Interviewer: The target is a carboxypeptidase-like regulatory domain-containing protein from Fulvivirga: MISSFAVSHKNSYPKAADLSDGSRICLAKTEFMSISGIVISGNGIPLGHASILSPDHDQVTSTSLTGQFSITAPVNGLLEVSCQGHKTMTVTINHSSFLLIMLQPDGL

The starting minibinder is: NRLISQKELYQIAEKILKEQFRVLDNADEESLDTTIKKSKKVLKKLEDVKNKYRREEQLKKQLEALIKYVENYIKMFKALQ

Predicted structure:
């Protein structure tokens, strides 16, 4: 792996509108990384067209037919993963560059 | 054995799974027989990791899911022959 996580020194979201000096928040508050992974059902079946949402970064992508995805998101952020016929799941990134996401079918 | 962190085991499994992604990407350009052989090599690597770190209960379900993922592709390729 060329990097354990995709480190970005991009400024954080504009959530601190009263900052006296913007330079202080650009280093430590929000790091972004490239996250790849797969989304499967519990039997190893790839879930294509599953939706991957990074709510804190306003990014959305979908899985391929092999269940693969790639998304840029904050290193300690969350991903919301949804797929028709399956329960929506929230996954913590926690500096992981690769995620295996196993969705449970809707019981209904 | 007990010396591997969960993050390190995850990285090993990721590298092996990426081999399968390359097999799938190249499947149109190769014979089904070659594609099956490459997928079986990936499967064996995953099974070896599962056996070597069989005491890592937190990753056991994940490794089993990845093994099934590769097995499902092998079954599909065999059905296309």
């Amino acid at each position: 792996m060329i990097s354990s996580f995709a480190v970005s020194h991009k400024n954080s979201y504009p959530k601190a509108a009263d900052l006296s000096d913007g330079s202080r928040i650009c280093l430590a508050k929000t790091e972004f990384m490239s996250i790849s992974g797969i989304v499967i059902s519990g039997n190893g079946i790839p879930l294509g067209h599953a939706s991957i949402l990074s709510p804190d970064h306003d990014q959305v992508t979908s899985t391929s037919l092999t269940g693969q995805f790639s998304i840029t998101a904050p290193v300690n952020g969350l991903l919301e993963v949804s797929c028709q016929g399956h329960k929506t799941m929230t996954v913590t990134i926690n500096h992981s560059s690769f995620l295996l996401i196993m969705l449970q079918p809707d019981g209904l | 054995n007990r010396l591997i962190s969960q993050k390190e085991l995850y990285q090993i499994a990721e590298k092996i799974l990426k081999e399968q992604f390359r097999v799938l990407d190249n499947a149109d350009e190769e014979s089904l027989d070659t594609t099956i052989k490459k997928s079986k090599k990936v499967l064996k690597k995953l099974e070896d990791v599962k056996n070597k770190y069989r005491r890592e209960e937190q990753l056991k379900k994940q490794l089993e899911a990845l093994i099934k993922y590769v097995e499902n592709y092998i079954k599909m390729f065999k059905a296309l022959q």

Designer: However plausible they seem, the structures and binding effects here are all predictions, not measurements.

Interviewer: Does changing the binder's Glu14 to Asp undermine what the starting design does well?

Designer: Yes, predicted binding falls sharply. Glu14, on helix 1, rests against the target's Phe98, and the mutant has no reliable pose. Asp keeps the charge but is a carbon shorter, so reach may matter here.

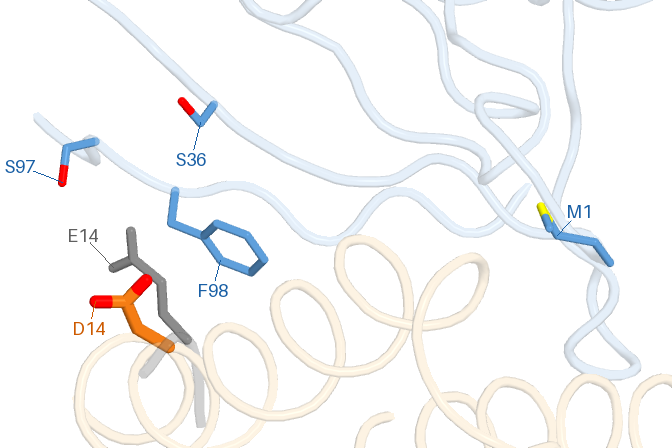
Glu14 to Asp near target Phe98, with the old side chain gray, the new one orange and target residues blue. These views use one predicted model apiece and draw its polar contacts as dashes; the description keeps to bonds found in a majority of the models.

Interviewer: How does Lys68 to His alter the way the binder recognises the target?

Designer: Predicted recognition becomes far worse. Lys68, on helix 3, lies against the target's Asn43, and with His the binder cannot be placed confidently. A compact ring may be a poor replacement for lysine's long, flexible chain.

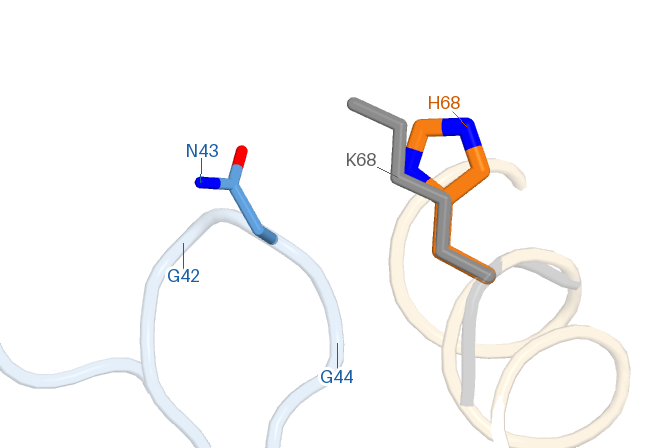
Lys68 to His, overlaid on the earlier pose beside target Gly42, Asn43 and Gly44.

Interviewer: Frankly, is Glu14 to Ile bad news for binding?

Designer: Yes, modelled binding suffers badly. No dependable pose remains to show whether Ile reaches the target's Phe98. A hydrophobic residue might seem suited to that ring, but Ile branches near the backbone and lacks glutamate's reach and charge.

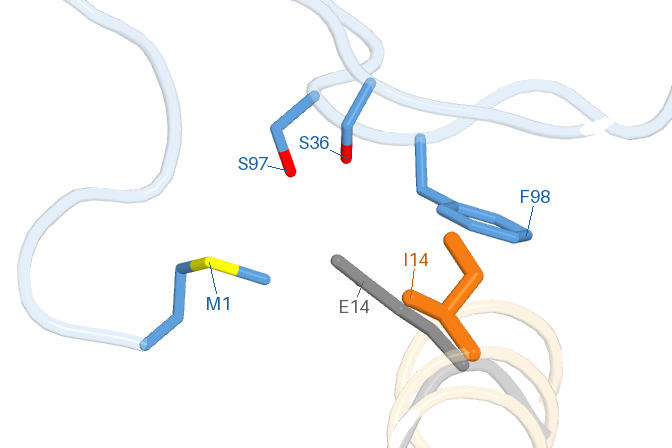
Glu14 to Ile, overlaid on the earlier pose near target Ser97 and Phe98.

Interviewer: Assess whether Phe21 to Ile damages binding.

Designer: It does, severely, in the prediction. Phe21, on helix 1, sits against the target's Ile38 and Gln68, whereas the mutant's placement is uncertain. Ile is also hydrophobic, which suggests that the ring's size and flat shape matter.

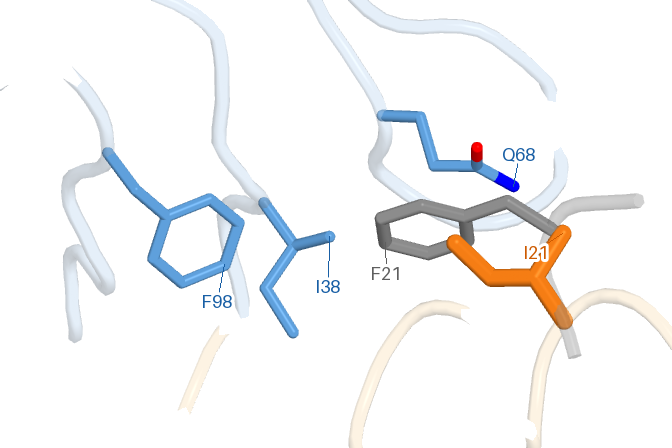
Phe21 to Ile beside target Ile38, Gln68 and Phe98.

Interviewer: If Glu14 to Gly and Tyr69 to Met were made together, would binding suffer?

Designer: Yes, it is predicted to weaken. Gly14 loses the target's Phe98. Tyr69, on helix 3, touches target Ile38, Ile40, Gly44 and Pro46 and hydrogen bonds to the Thr66 backbone. Of these, Met keeps only Ile40 and Gly44, adding a bond between its own backbone and Gly44's.

The binder shifts, bringing its Phe21 against target Ser36, Gly37 and Phe98, while its Leu17, Gln62 and Lys68 lose target Phe98, Leu100 and Asn43, respectively. Either substitution could be responsible.

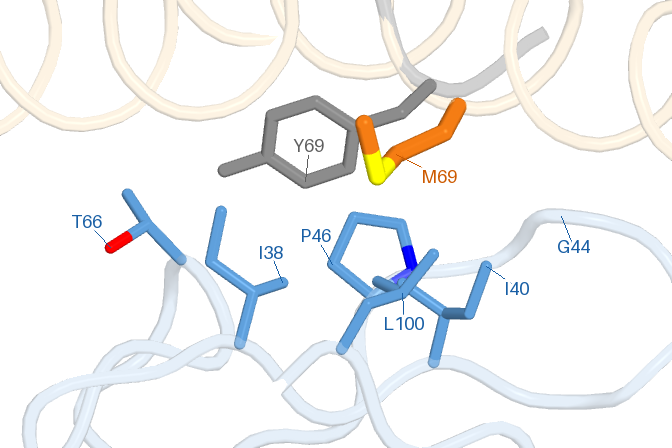
Tyr69 to Met among target Ile38, Ile40, Gly44, Pro46 and Thr66.

Interviewer: Does Leu17 to Asn undermine the starting design's strengths?

Designer: Yes, the prediction is much worse. Leu17, on helix 1, nestles against the target's Ile38 and Phe98, and Asn leaves no convincing pose. A polar amide probably gains little by giving up water for those greasy neighbours.

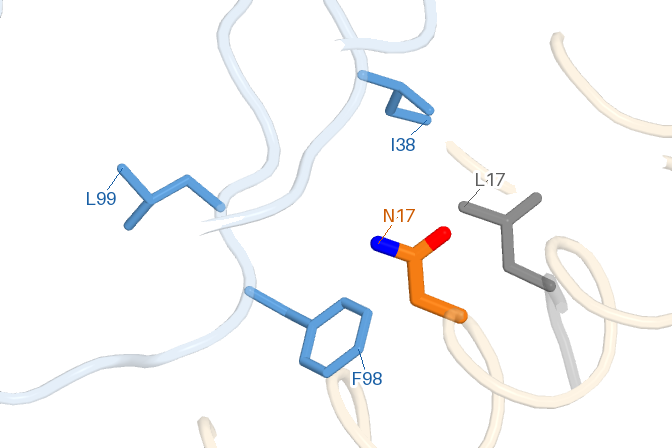
Leu17 to Asn near target Ile38, Phe98 and Leu99.

Interviewer: How do Leu17 to Asp and Tyr73 to Arg alter recognition?

Designer: Modelled recognition worsens greatly. Asp17 leaves the target's Ile38 and Phe98 and only grazes its Gln68, while binder position 73, on helix 3, trades target Pro46 for Thr66. In the shifted pose, the binder's Ala13 replaces Glu14 against target Phe98, and its Gln62 and Ala65 lose target Leu100 and Met102. Charge in a hydrophobic patch is a plausible cause, though neither substitution is isolated.

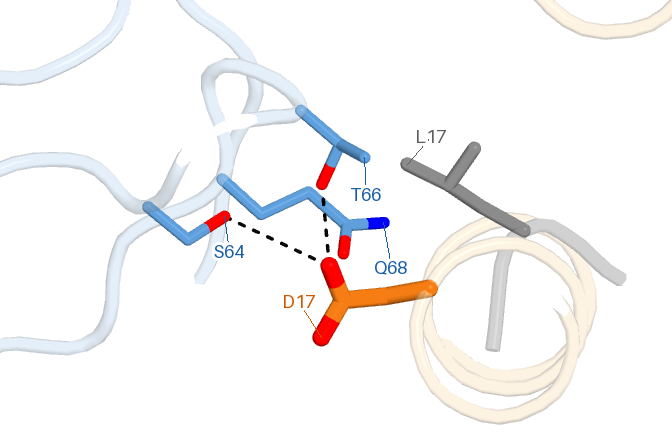
Leu17 to Asp near target Ser64, Thr66 and Gln68, with the old binder overlaid on the new pose.

Interviewer: Are Lys18 to Glu and Tyr69 to Trp bad news together?

Designer: Yes, expected binding drops steeply, and no trustworthy pose emerges. Lys18, on helix 1, has no lasting target contact, whereas Tyr69 is closely engaged. Trp is bulkier and lacks the hydroxyl suited to the target's Thr66 backbone, but the charge reversal could also contribute.

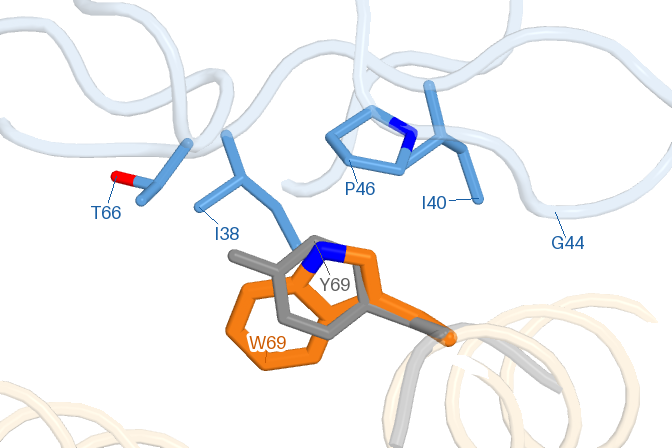
Tyr69 to Trp among target Ile38, Ile40, Gly44, Pro46 and Thr66.

Interviewer: Assess whether Phe21 to Glu harms binding.

Designer: It does, with a large predicted loss. Glu loses the target's Ile38 and merely brushes its Gln68, and the binder's Leu24 comes away from target Thr66. As with Ile, the missing aromatic surface is a likely reason.

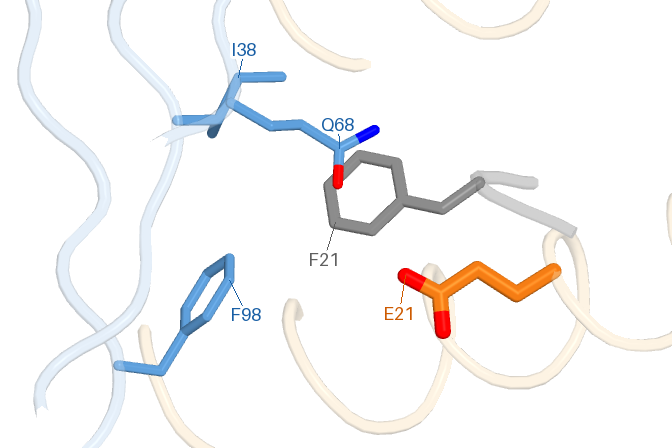
Phe21 to Glu beside target Ile38, Gln68 and Phe98.

Interviewer: Would binding suffer with Lys18 to Leu?

Designer: Yes, heavily, according to the prediction. Lys18 makes no steady contact with the target, yet the mutant cannot be positioned reliably. The contacts don't explain this result.

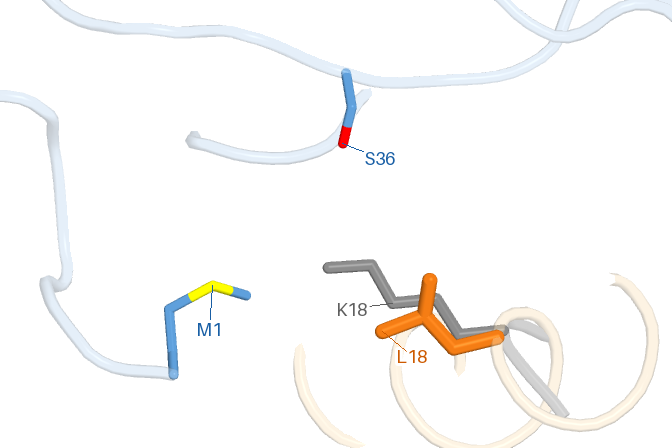
Lys18 to Leu, overlaid on the earlier pose near target Met1 and Ser36.

Interviewer: Does Ala65 to Met undermine the existing fit?

Designer: Yes, computed binding is far poorer. Ala65, on helix 3, touches the target's Met102. Met keeps that contact and adds target Ile40 and Gly42, while the binder shifts and its Tyr73 meets target Thr66. The extra bulk may push the helix from a better position, so added contacts need not help.

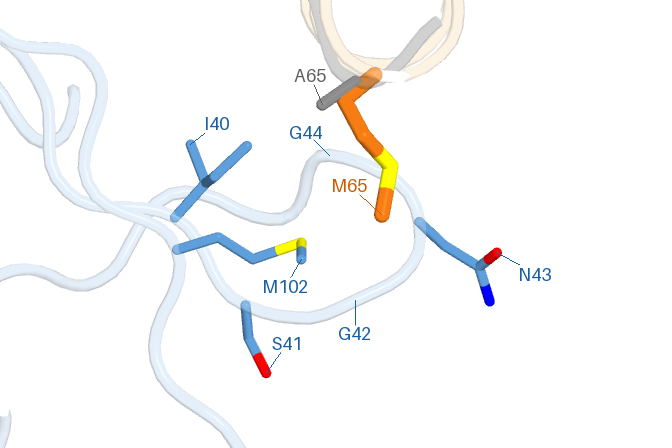
Ala65 to Met near target Ile40, Gly42 and Met102.

Interviewer: What do Lys7 to Arg and Glu14 to Met do to recognition?

Designer: It deteriorates markedly in the prediction. Lys7, on helix 1, only skims the target's His95, and Glu14 meets target Phe98. The mutant has no clear pose. Met offers length without charge, hinting that reach is not enough, although Arg7 may share the blame.

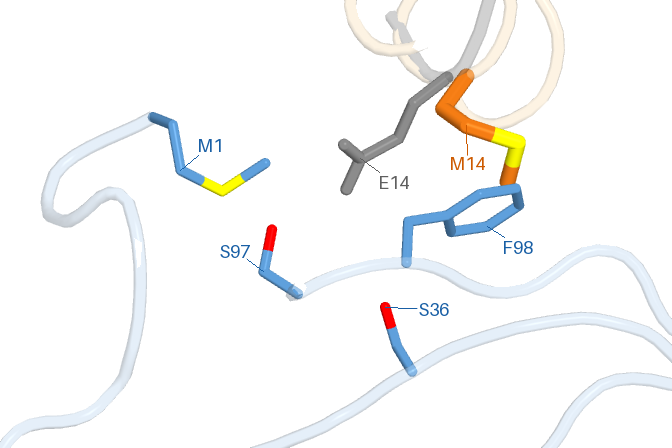
Glu14 to Met, overlaid on the earlier pose near target Ser97 and Phe98.

Interviewer: Honestly, is Glu14 to Ile with Lys68 to Pro bad news?

Designer: Yes, predicted binding is much weaker. With placement uncertain, the old contacts with target Phe98 and Asn43 cannot be traced. Ile14 is already unfavorable alone, and proline, lacking a backbone hydrogen bond donor, may also disrupt helix 3.

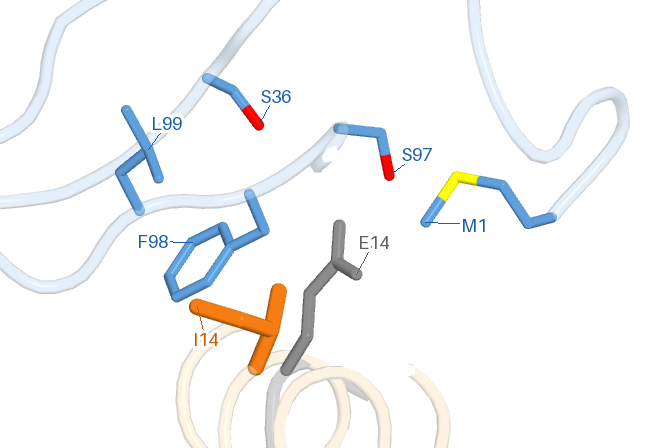
Glu14 to Ile, overlaid on the earlier pose near target Phe98 and Leu99.

Interviewer: Assess whether Arg22 to Lys with Ala27 to Val damages binding.

Designer: It doesn't; predicted binding improves. This mutant becomes the current lead, and both substitutions carry forward. Neither helix 1 position contacts the target steadily, before or after, so contacts don't account for the gain. An effect on the binder's own structure is possible.

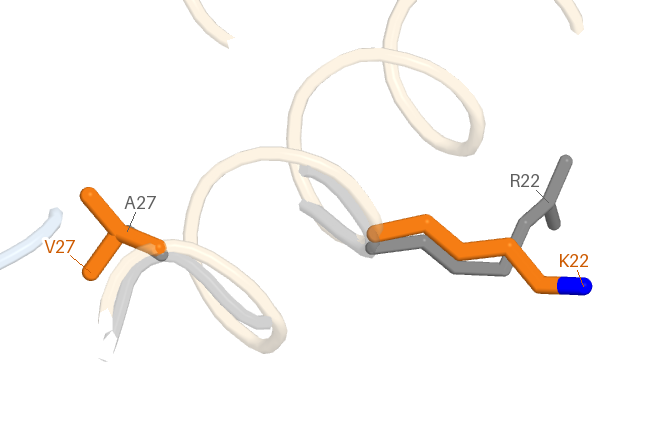
Arg22 to Lys and Ala27 to Val, with no target residue close enough to draw.

Interviewer: If Glu14 to Gln and Ala65 to Arg were added, would binding suffer?

Designer: Yes, it is predicted to fall far below the current lead's, with no credible pose. Gln removes the charge from the residue facing target Phe98, and Arg puts a long, charged chain where alanine meets target Met102. Either could hurt.

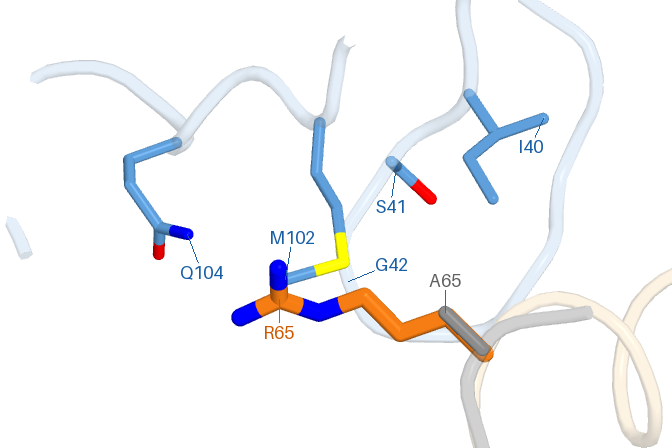
Ala65 to Arg, overlaid on the earlier pose near target Ile40, Met102 and Gln104.

Interviewer: Do Lys7 to Glu and Ala65 to Ile undermine the current lead?

Designer: Yes, the prediction is far worse and the pose unresolved. In the lead, Lys7 lightly touches the target's Asn94, His95 and Ser96, and Ala65 meets target Met102. Reversing the charge beside that loop could matter, as could crowding from the branched Ile.

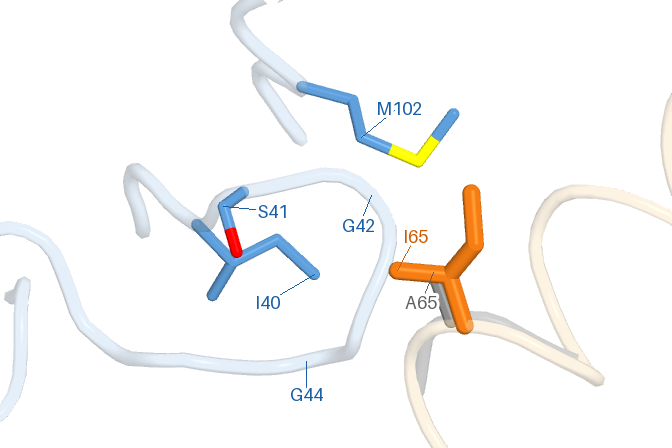
Ala65 to Ile, overlaid on the earlier pose near target Ile40, Gly42 and Met102.

Interviewer: How do Tyr10 to Glu and Asn72 to Ser change recognition?

Designer: Computed recognition worsens sharply. In the lead, Tyr10 on helix 1 lies along the target's Phe98, Leu99 and Leu100 and hydrogen bonds to the Leu100 backbone. Asn72, on helix 3, bonds to the backbone of target Asn43 and Gly44. The mutant has no reliable placement, perhaps because Glu suits that hydrophobic strand poorly or Ser is too short.

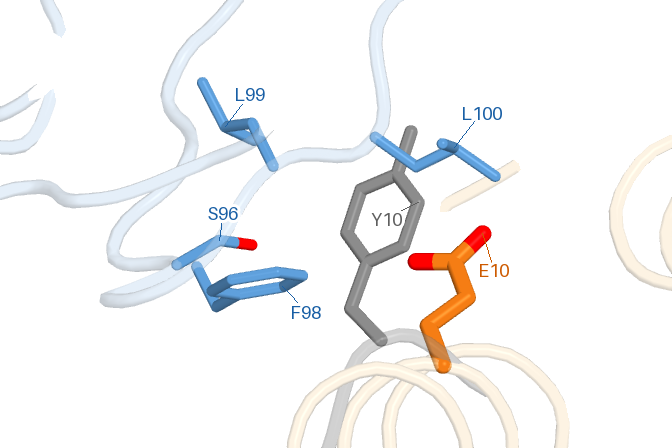
Tyr10 to Glu, overlaid on the earlier pose beside target Phe98, Leu99 and Leu100.

Interviewer: Plainly, is Tyr10 to Asn bad news for binding?

Designer: No, good news: predicted binding rises, making this the current lead. Asn gives up the ring's packing but keeps the hydrogen bond to the target's Leu100 backbone. The binder's Lys7 gains a bond to the backbone of target Asn94, and its Ala65 meets target Gly42. Meanwhile, its Leu17 loses target Phe98 and its Asn72 loses the bond to target Asn43. A small, neutral amide may satisfy the strand's backbone while letting the helices settle better.

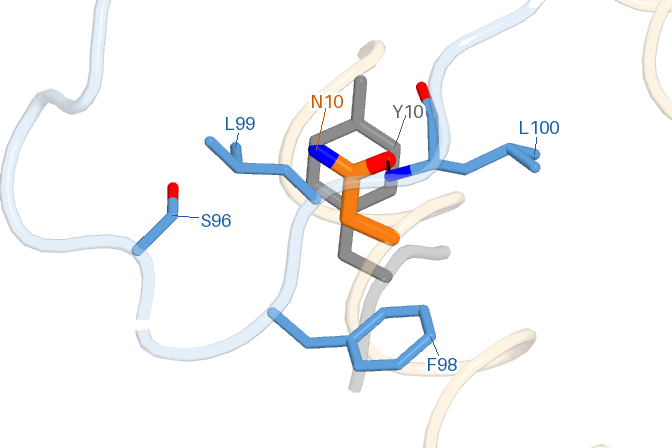
Tyr10 to Asn beside target Ser96, Phe98, Leu99 and Leu100.

Interviewer: If Asn1 to Gln were made, would binding suffer?

Designer: No, it is expected to hold about steady, and the current lead keeps Asn1. Neither amide makes a lasting target contact from this loop at the binder's tip, which probably explains the indifference.

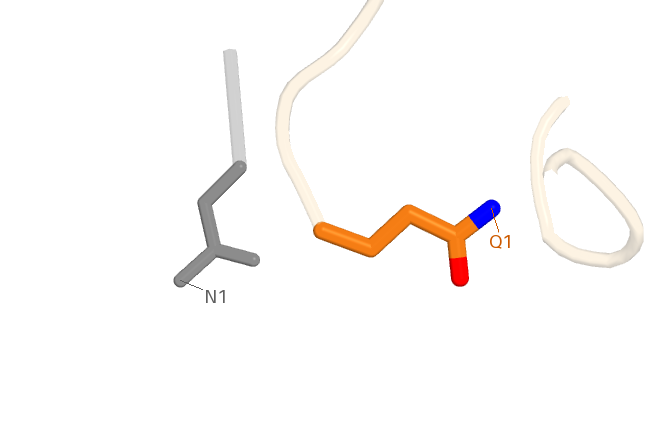
Asn1 to Gln, with no target residue close enough to draw.

Interviewer: Which design is best overall?

Designer: The one carrying Tyr10 to Asn, Arg22 to Lys and Ala27 to Val. It has a confidently modelled interface and is predicted to bind far better than the start: NRLISQKELNQIAEKILKEQFKVLDNVDEESLDTTIKKSKKVLKKLEDVKNKYRREEQLKKQLEALIKYVENYIKMFKALQ

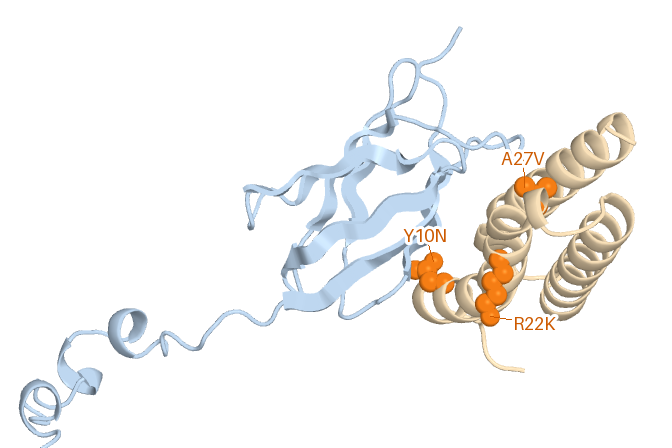
The final complex, with the target pale blue, the binder pale orange and side chains that differ from the start as orange spheres.

Interviewer: What does this target want from a binder?

Designer: The predictions favor aromatic side chains over its hydrophobic strands and neighbouring loops. The binder's Phe21 covers target Ile38, Gln68 and Phe98, while its Tyr69 spans target Ile38, Ile40, Gly44 and Pro46 and bonds to the Thr66 backbone. Binder leucines add support, with Leu9 and Leu66 on target Leu100 and Leu24 on target Thr66.

Around these, the predictions favor polar groups that reach the target's backbone, with binder Asn10 bonding to Leu100 and binder Lys7 to Asn94. Long polar chains also contribute packing: the binder's Glu14, Gln62 and Lys68 meet target Phe98, Met102 and Asn43, respectively.

On the binder, they favor keeping position 65 small and position 17 hydrophobic. They disfavor replacing Phe21, Glu14 or Lys68, and probably Tyr69, which changes only alongside other substitutions. Positions without steady contacts deserve care too, since the predictions prefer Lys to Leu at 18 and favor Lys22 and Val27 as a pair.